The starting design is a 63-residue minibinder against an L,D-transpeptidase from Cyanobacteriota.

Target sequence: MLPPTPSQAAPRVQSRPAADSPPLQASGFIPVQSAHKVLTTLPLHTPRLVVDLSDRQVYFYHGDQIKASYPVAIGQDGWETPQGTFRVIDRQTYPLWEHPITKELIGNDLRNPLGTRWISFWTDGVHSIGFHGTNRDDSVGQAVSHGCLRMRNADIEALYDSVALGTPVLVRE

Starting design: MRVVNQKADAQALKKFKKIIERVEKEYGKKVTEKQFEEIFDEYFDSDNSSPEELEKLVAKYLN

Predicted complex (target, then binder):
Amino acid sequence: MLPPTPSQAAPRVQSRPAADSPPLQASGFIPVQSAHKVLTTLPLHTPRLVVDLSDRQVYFYHGDQIKASYPVAIGQDGWETPQGTFRVIDRQTYPLWEHPITKELIGNDLRNPLGTRWISFWTDGVHSIGFHGTNRDDSVGQAVSHGCLRMRNADIEALYDSVALGTPVLVRE
Amino acid sequence: MRVVNQKADAQALKKFKKIIERVEKEYGKKVTEKQFEEIFDEYFDSDNSSPEELEKLVAKYLN
């Protein structure tokens, strides 16, 4: 049984956490470990993102388990990153950036402030908000952006590989 | 569908223009188009987004 889905569970072939499940004892009670196993093995692999604006972190979950976390730059006062529940609506490798003044198009180049990946979760039909890399790492973890979530390139590359279109994104304090 | 149109960029440009216009009115002078581009690049390259830092930068060009 090998759908190439996000599975972390003791993969089933590997998925068999049964190897580490204790047998039930005949002592007249149900071990808590067995109850936890039943509760924790069912839909524990659903990927989702939580952006905690107070921590300035994005957490990547499978179900209730945090699988990774990364620092993010968030919107500064007056430029707040929108809060709420969203889904990934667009993903790009080496996104193309247009300079707002000169109109120059910049792609995979160190001058591109979007860095190496783009993952958006909000749009008004014309503009969008999301996660992107950076050409300058020193601002990551600070409230200095104009609303997007800025990440180190290595971190957003890992995040990008972990999510898909439709992945839930919760943005909260 | 390769160009990323960030809402943040549109809003930042609008606020940037407003602040420049306000400082120009205060000084009774205008920046040139070339200076406008230089101020934008310096301000956003420095990762200094505060209105106060932008006001200082514009004032430096107008003095």
């Amino acid at each position: 049984m090998l759908p190439p889905t996000p599975s972390q569970a003791a993969p089933r072939v590997q998925s068999r956490p049964a190897a580490d499940s204790p047998p039930l004892q005949a002592s007249g009670f149900i071990p808590v470990q067995s109850a936890h196993k039943v509760l924790t093995t069912l839909p524990l692999h659903t990927p989702r993102l939580v952006v905690d604006l107070s921590d300035r972190q994005v957490y990547f979950y499978h179900g209730d388990q945090i699988k990774a976390s990364y620092p993010v730059a968030i919107g500064q006062d007056g430029w707040e990153t929108p809060q709420g529940t969203f889904r990934v609506i667009d993903r790009q490798t080496y996104p193309l950036w247009e300079h707002p003044i000169t109109k120059e198009l910049i792609g995979n180049d160190l001058r591109n402030p979007l860095g190496t990946r783009w993952i958006s979760f909000w749009t008004d039909g014309v503009h969008s908000i999301g996660f992107h890399g950076t050409n300058r790492d020193d601002s990551v973890g600070q409230a200095v952006s104009h609303g997007c979530l800025r990440m180190r390139n290595a971190d957003i590359e890992a995040l990008y590989d972990s999510v898909a279109l439709g992945t839930p994104v919760l943005v909260r304090e | 569908m390769r160009v990323v149109n960030q809402k943040a960029d549109a809003q930042a440009l609008k606020k940037f223009k407003k602040i420049i216009e306000r400082v120009e009115k205060e000084y009774g002078k205008k920046v040139t188009e070339k200076q406008f581009e230089e101020i934008f690049d310096e301000y956003f390259d420095s990762d200094n987004s505060s209105p106060e830092e932008l006001e200082k930068l514009v004032a430096k060009y107008l003095n």

The binder meets the target with an extended N-terminal segment, two helices and the loop that follows them. Its Val4, Asn5 and Lys7 pair backbone to backbone with the target's Leu96 and Ser128, while its Gln6 reaches in toward the target's Leu114, Trp118, His132 and Cys148. The first helix lies among the target's Trp79, His127 and His146, and the second covers the target loop from His99 to Ile101. All structures and changes in binding described here are predictions, and none has been measured.

Each trial is compared with the parent sequence, meaning the best design up to that point. Mutations are always in the binder.

Trial 1 combines M1Q, N5R, D9A and K15L, and ranks far lower than the starting design. In the parent, the binder's Asn5 rests against the target's His127, Asp9 hydrogen-bonds to the target's Trp97, and Lys15 lies along the target's Trp79. The variant cannot be placed reliably on the target, so there are no new contacts to compare, and no single mutation can be blamed.

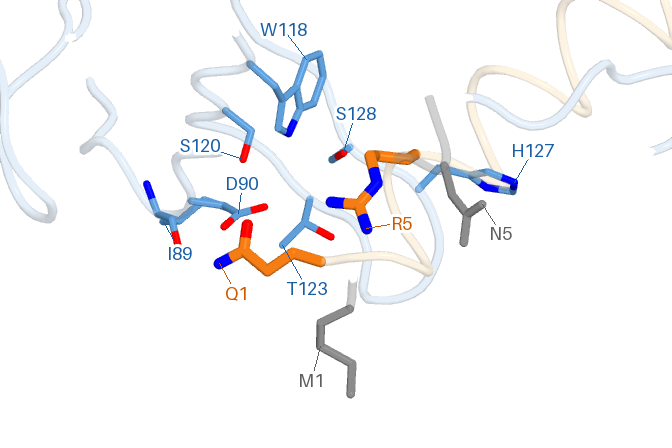
N5R and M1Q are overlaid on the parent's pose near the target's Asp90, Trp118, His127 and Ser128, with old side chains in gray, new ones in orange and target residues in blue. Only one of the repeated predictions is pictured each time, with dashes for its possible hydrogen bonds; only those that persist from model to model count as bonds in the text.

Trial 2 makes V4L, which is predicted to be very damaging. The binder's Val4 sits against the target's Leu114 and Trp118 while its backbone bonds to the target's Leu96. With leucine, the binder's position becomes uncertain. Valine is compact and favors an extended backbone, so a longer side chain may fit poorly here even when it is hydrophobic.

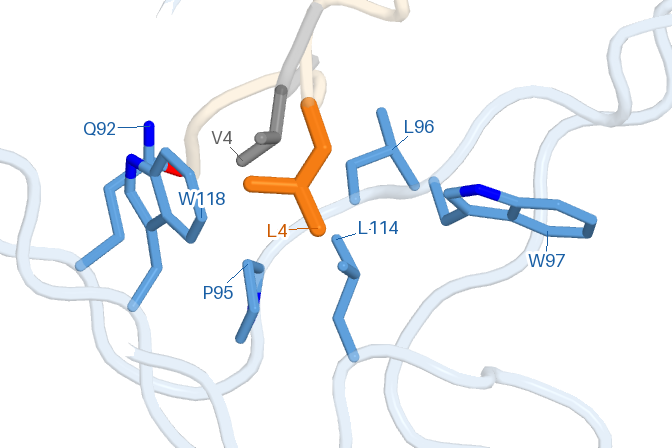
V4L is overlaid on the parent's pose among the target's Leu96, Trp97, Leu114 and Trp118.

In trial 3, A10E is expected to hurt badly. The binder's Ala10, in the first helix, touches the target's His127, and the glutamate variant has no dependable bound arrangement. A negative charge may be unwelcome at this contact, though no reliable structure exists to confirm it.

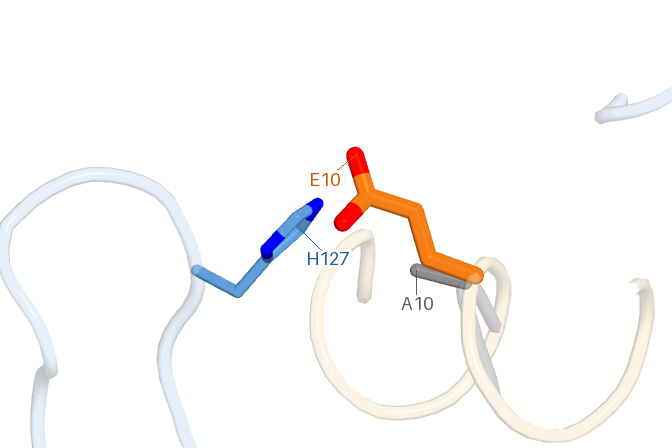
A10E is overlaid on the parent's pose beside the target's His127.

Trial 4 tests D9A alone, and it ranks far lower. The binder's Asp9 hydrogen-bonds to the target's Trp97 and leans on the target's Pro100. Alanine cannot make that side-chain bond, and the variant settles into no clear position. The starting design may depend on the bond to hold its first helix in place. It remains the parent sequence.

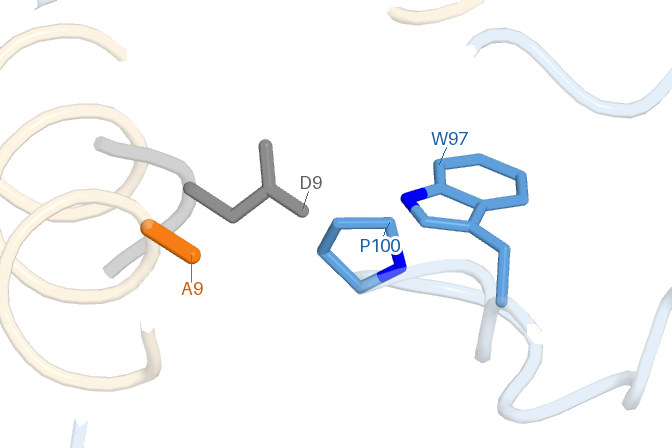
D9A is overlaid on the parent's pose next to the target's Trp97 and Pro100.

Trial 5 brings together M1Q, K7Y, Q11R and S49Y, and the set is predicted to be advantageous. Where the binder's Met1 only grazed the target's Gln92, Gln1 hydrogen-bonds to the backbone of the target's Tyr94 and lies against Leu96. Tyr7 gives up the lysine's salt bridge to the target's Asp124, but keeps the Ser128 backbone bond and offers an aromatic ring to the target's Trp122, His127 and Ile129.

The binder's Arg11 stays against the target's Trp79 and adds hydrogen bonds to the backbone of Trp79, Glu80 and His146, as suits a long side chain rich in donors. Tyr49, like the serine before it, only brushes the target's Gln76. The credit cannot be divided among the four mutations, and all enter the parent sequence.

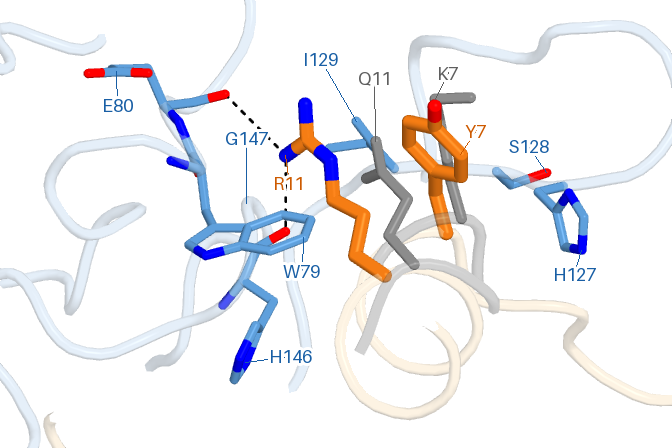
K7Y and Q11R are shown with the target's Trp79, Glu80, His127, Ser128, Ile129 and His146.

Trial 6 introduces N5R, which is expected to help. The binder's Arg5 keeps the asparagine's contact with the target's His127 and its backbone bond to Ser128, and it reaches the target's Glu98 to form a salt bridge. Nearby, the binder's Val3 gains contact with the target's Glu98 and Leu105, and Val4 adds a backbone bond to Glu98. The charge pairing probably secures the whole extended segment. N5R was also part of trial 1, which shows how little a group's result says about each member. It is carried forward.

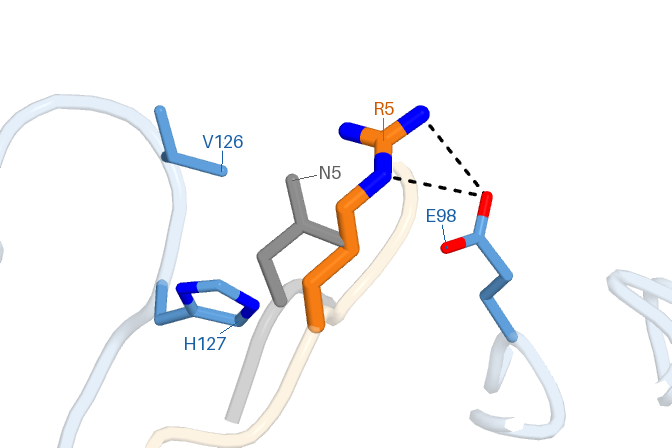
N5R is shown with the target's Glu98, Val126 and His127.

A12K, in trial 7, is predicted to be tolerated, with no clear change in rank. Lysine touches the target's His146 as alanine did and finds no partner for its charge, while the binder's Val3 slips off the target's Leu96. There seems to be room for a longer side chain but no reward for it, and the parent keeps Ala12.

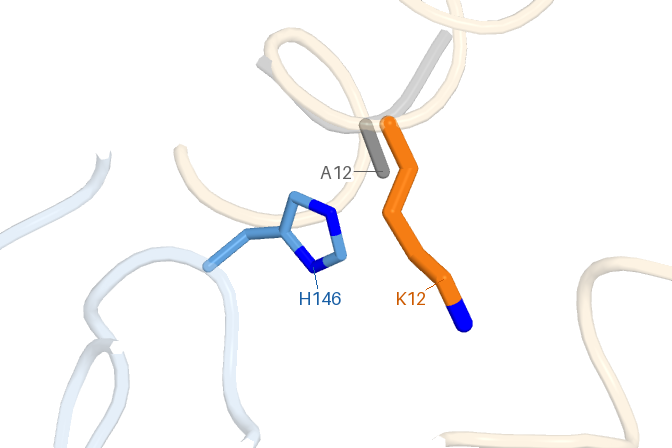
A12K is shown beside the target's His146.

Trial 8 combines R2L, R11M, L13I and K15L, and ranks lower. The binder's Leu2 retains the backbone bond to the target's Gln92, Ile13 still meets the target's Pro100 and Ile101, and Leu15 still lies on the target's Trp79. The clearest difference is at Met11, which stays against Trp79 but loses the arginine's hydrogen bonds to the target backbone and its contact with His146. That is a plausible cause, although R11M is not tested alone.

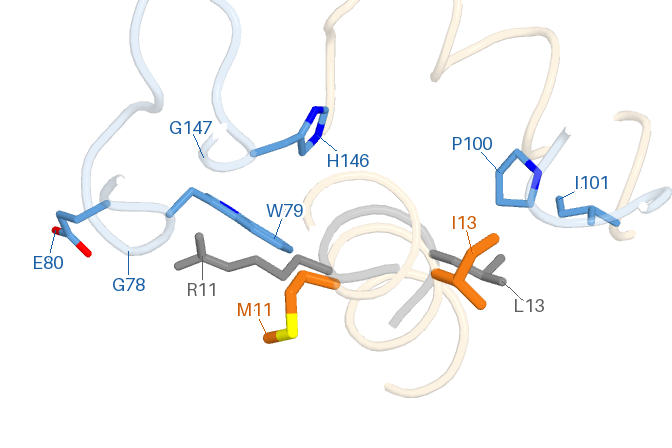
R11M and L13I are shown with the target's Trp79, Glu80, Pro100, Ile101 and His146.

In trial 9, Q1F is expected to hurt. In the current parent, the binder's Gln1 hydrogen-bonds to the target's Gln92 and to the backbone of Thr93 and Tyr94, and rests on Leu96. Phenylalanine loses those bonds and only skims Leu96. This patch appears to reward a polar side chain more than a hydrophobic ring.

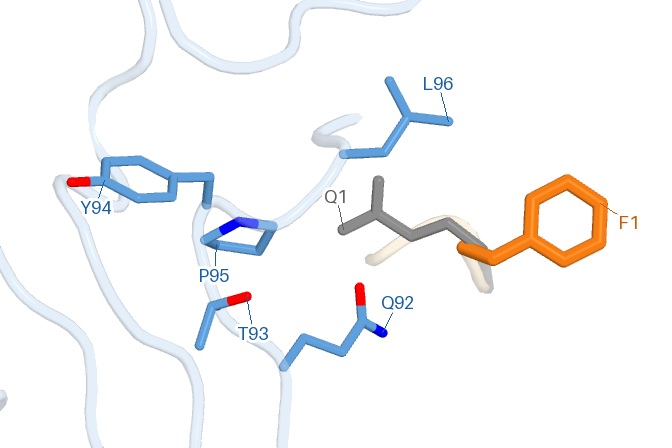
Q1F is shown along the target's stretch from Gln92 to Leu96.

Trial 10 makes A10L, which ranks about level with the parent. Leucine takes over the alanine's contact with the target's His127 and adds no other, and the binder's Val3 loses touch with the target's Leu96. This suggests that charge, more than size, was the trouble with glutamate in trial 3, though the parents differ. Ala10 stays.

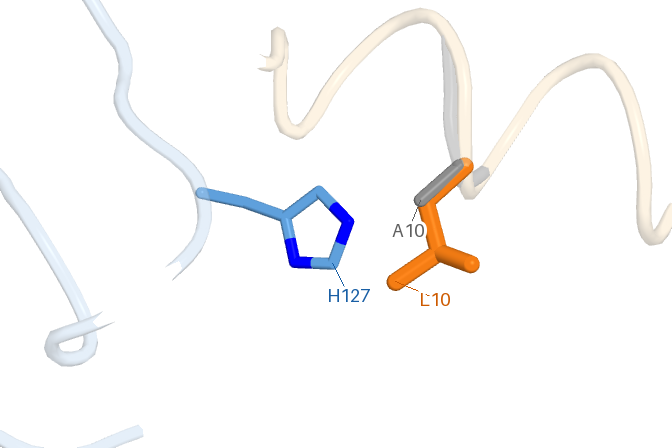
A10L is shown against the target's His127.

Trial 11 applies D9A to the current parent, and it ranks far higher. The binder's Ala9 keeps the contact with the target's Pro100 and loses the hydrogen bond to Trp97, but the binder's Gln6 now bonds to Trp97 instead, leaving the target's His132 and Trp118. The binder's Arg11 gains a bond to the backbone of the target's Gly78, and Phe44 meets the target's His146, while Val3 leaves Leu96.

The same mutation was very damaging in trial 4. One interpretation is that the mutations adopted since then hold the binder well enough for it to give up the aspartate and settle into a better fit, without a charge beside Pro100. D9A joins the parent sequence.

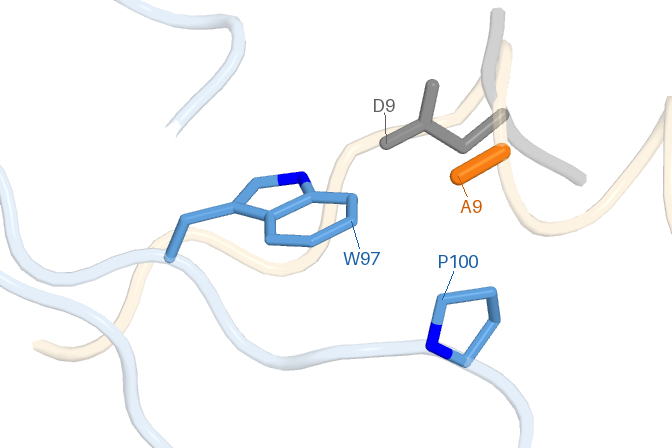
D9A is shown with the target's Trp97 and Pro100.

Trial 12 makes A8G, which is predicted to be damaging. The methyl group of the binder's Ala8 sits against the target's His146, whereas glycine makes only faint contact with that residue and Trp79. The binder's Gln6 also loses the target's Cys148, and Tyr49 loses its contact with the target's Gln76 and a hydrogen bond to His146 that it makes in the parent. Glycine probably leaves a gap and may also loosen the helix.

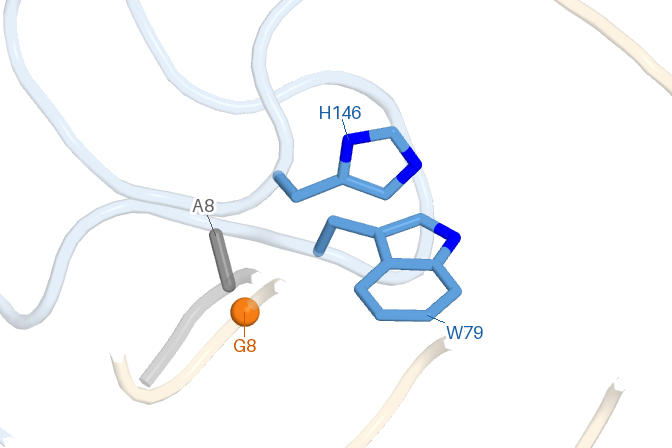
A8G is shown near the target's Trp79 and His146.

R2N, in trial 13, leaves the rank essentially unchanged. The binder's residue 2 bonds to the target's Gln92 through its backbone, which asparagine does just as arginine did. The side chain appears to matter little, and Arg2 is retained.

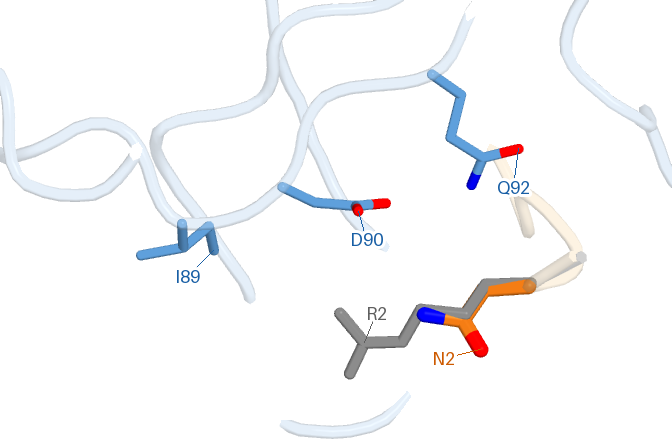
R2N is shown near the target's Ile89, Asp90 and Gln92.

In trial 14, A8L ranks far lower. Leucine touches more of the target than alanine, adding Trp79 and Gly147 to His146, and the binder's Val3 and Gln6 pick up contacts with the target's Leu96 and Trp97. Yet Gln6 again leaves the target's Cys148, and Tyr49 again loses its bond to His146. The extra bulk probably displaces its neighbors. Taken with the glycine result, this suggests a space sized for a methyl group.

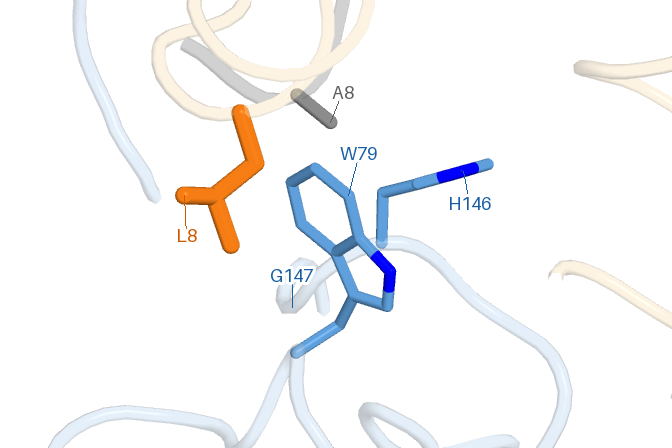
A8L is shown with the target's Trp79, His146 and Gly147.

Trial 15 tests D41T, which is expected to hurt considerably. The binder's Asp41, on the second helix, hydrogen-bonds to the target's His99, and threonine hardly reaches that residue. The binder's Phe40 also loses His99, and Gln6 gains contact with the target's Trp97 while losing Cys148. The carboxylate seems to hold this helix against the target loop in a way that a shorter, neutral side chain cannot.

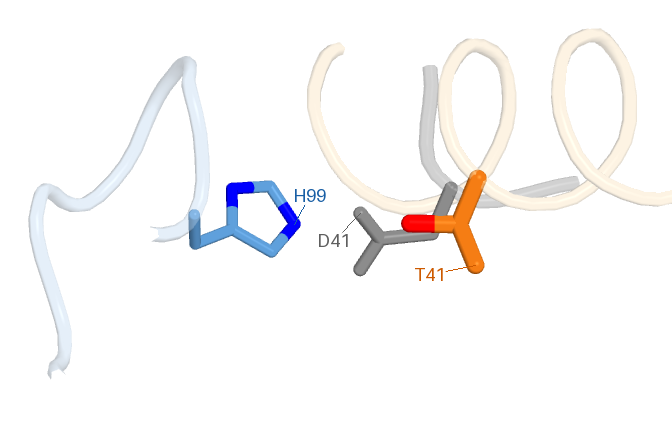
D41T is shown beside the target's His99.

Trial 16 makes V4Q, and it is predicted to be very damaging. Glutamine keeps the valine's backbone bonds and its contacts with the target's Leu114 and Trp118, and adds hydrogen bonds to the target's Asp90, Gln92 and Trp118. Meanwhile the binder's Gln1 loses its bond to Gln92, and Gln6 loses the target's Cys148. These contacts do not fully explain so large a drop. Since leucine also fared badly, the site may need valine's short, branched shape.

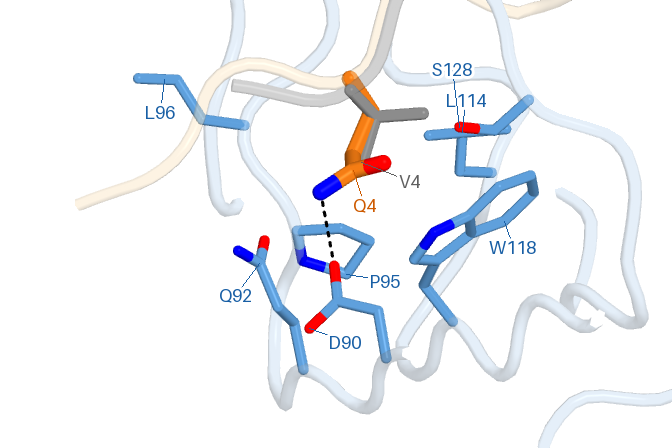
V4Q is shown among the target's Asp90, Gln92, Leu96, Leu114 and Trp118.

The best design overall comes from trial 11 and carries M1Q, N5R, K7Y, D9A, Q11R and S49Y. It ranks far higher than the starting design, and its interface is predicted with confidence.

Final design: QRVVRQYAAARALKKFKKIIERVEKEYGKKVTEKQFEEIFDEYFDSDNYSPEELEKLVAKYLN

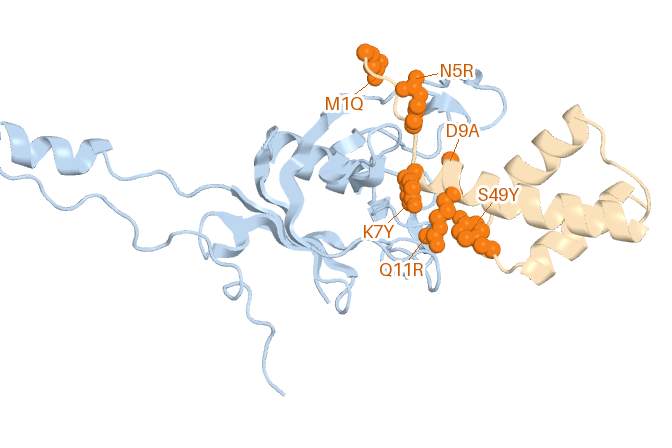
The final complex shows the target in pale blue and the binder in pale orange, with side chains that differ from the start as orange spheres.

Against this target, the predictions favor an extended N-terminal segment whose backbone pairs with the target's Leu96, Glu98 and Ser128. Along it, the binder does best with a hydrogen-bonding glutamine at position 1, a compact valine at 4 against the target's Leu114 and Trp118, and an arginine at 5 to pair with the target's Glu98. The binder's Gln6 bridges the target's Trp97 and Cys148, and every later variant that loses the Cys148 contact ranks lower, though that may be a symptom of a shifted fit.

In the first helix, the predictions favor alanine at position 8 against the target's His146, and alanine at 9 against Pro100, the latter only once the other adopted mutations are present. The binder's Tyr7 by the target's Trp122, Arg11 by Trp79 and Tyr49 by His146 belong to the favored design, though none is tested alone. The second helix should keep an aspartate at 41 for the target's His99. Positions 2, 10 and 12 accept some variation without predicted gain. The changes to avoid are longer side chains at 4, glycine or bulk at 8, phenylalanine at 1, threonine at 41 and probably a negative charge at 10.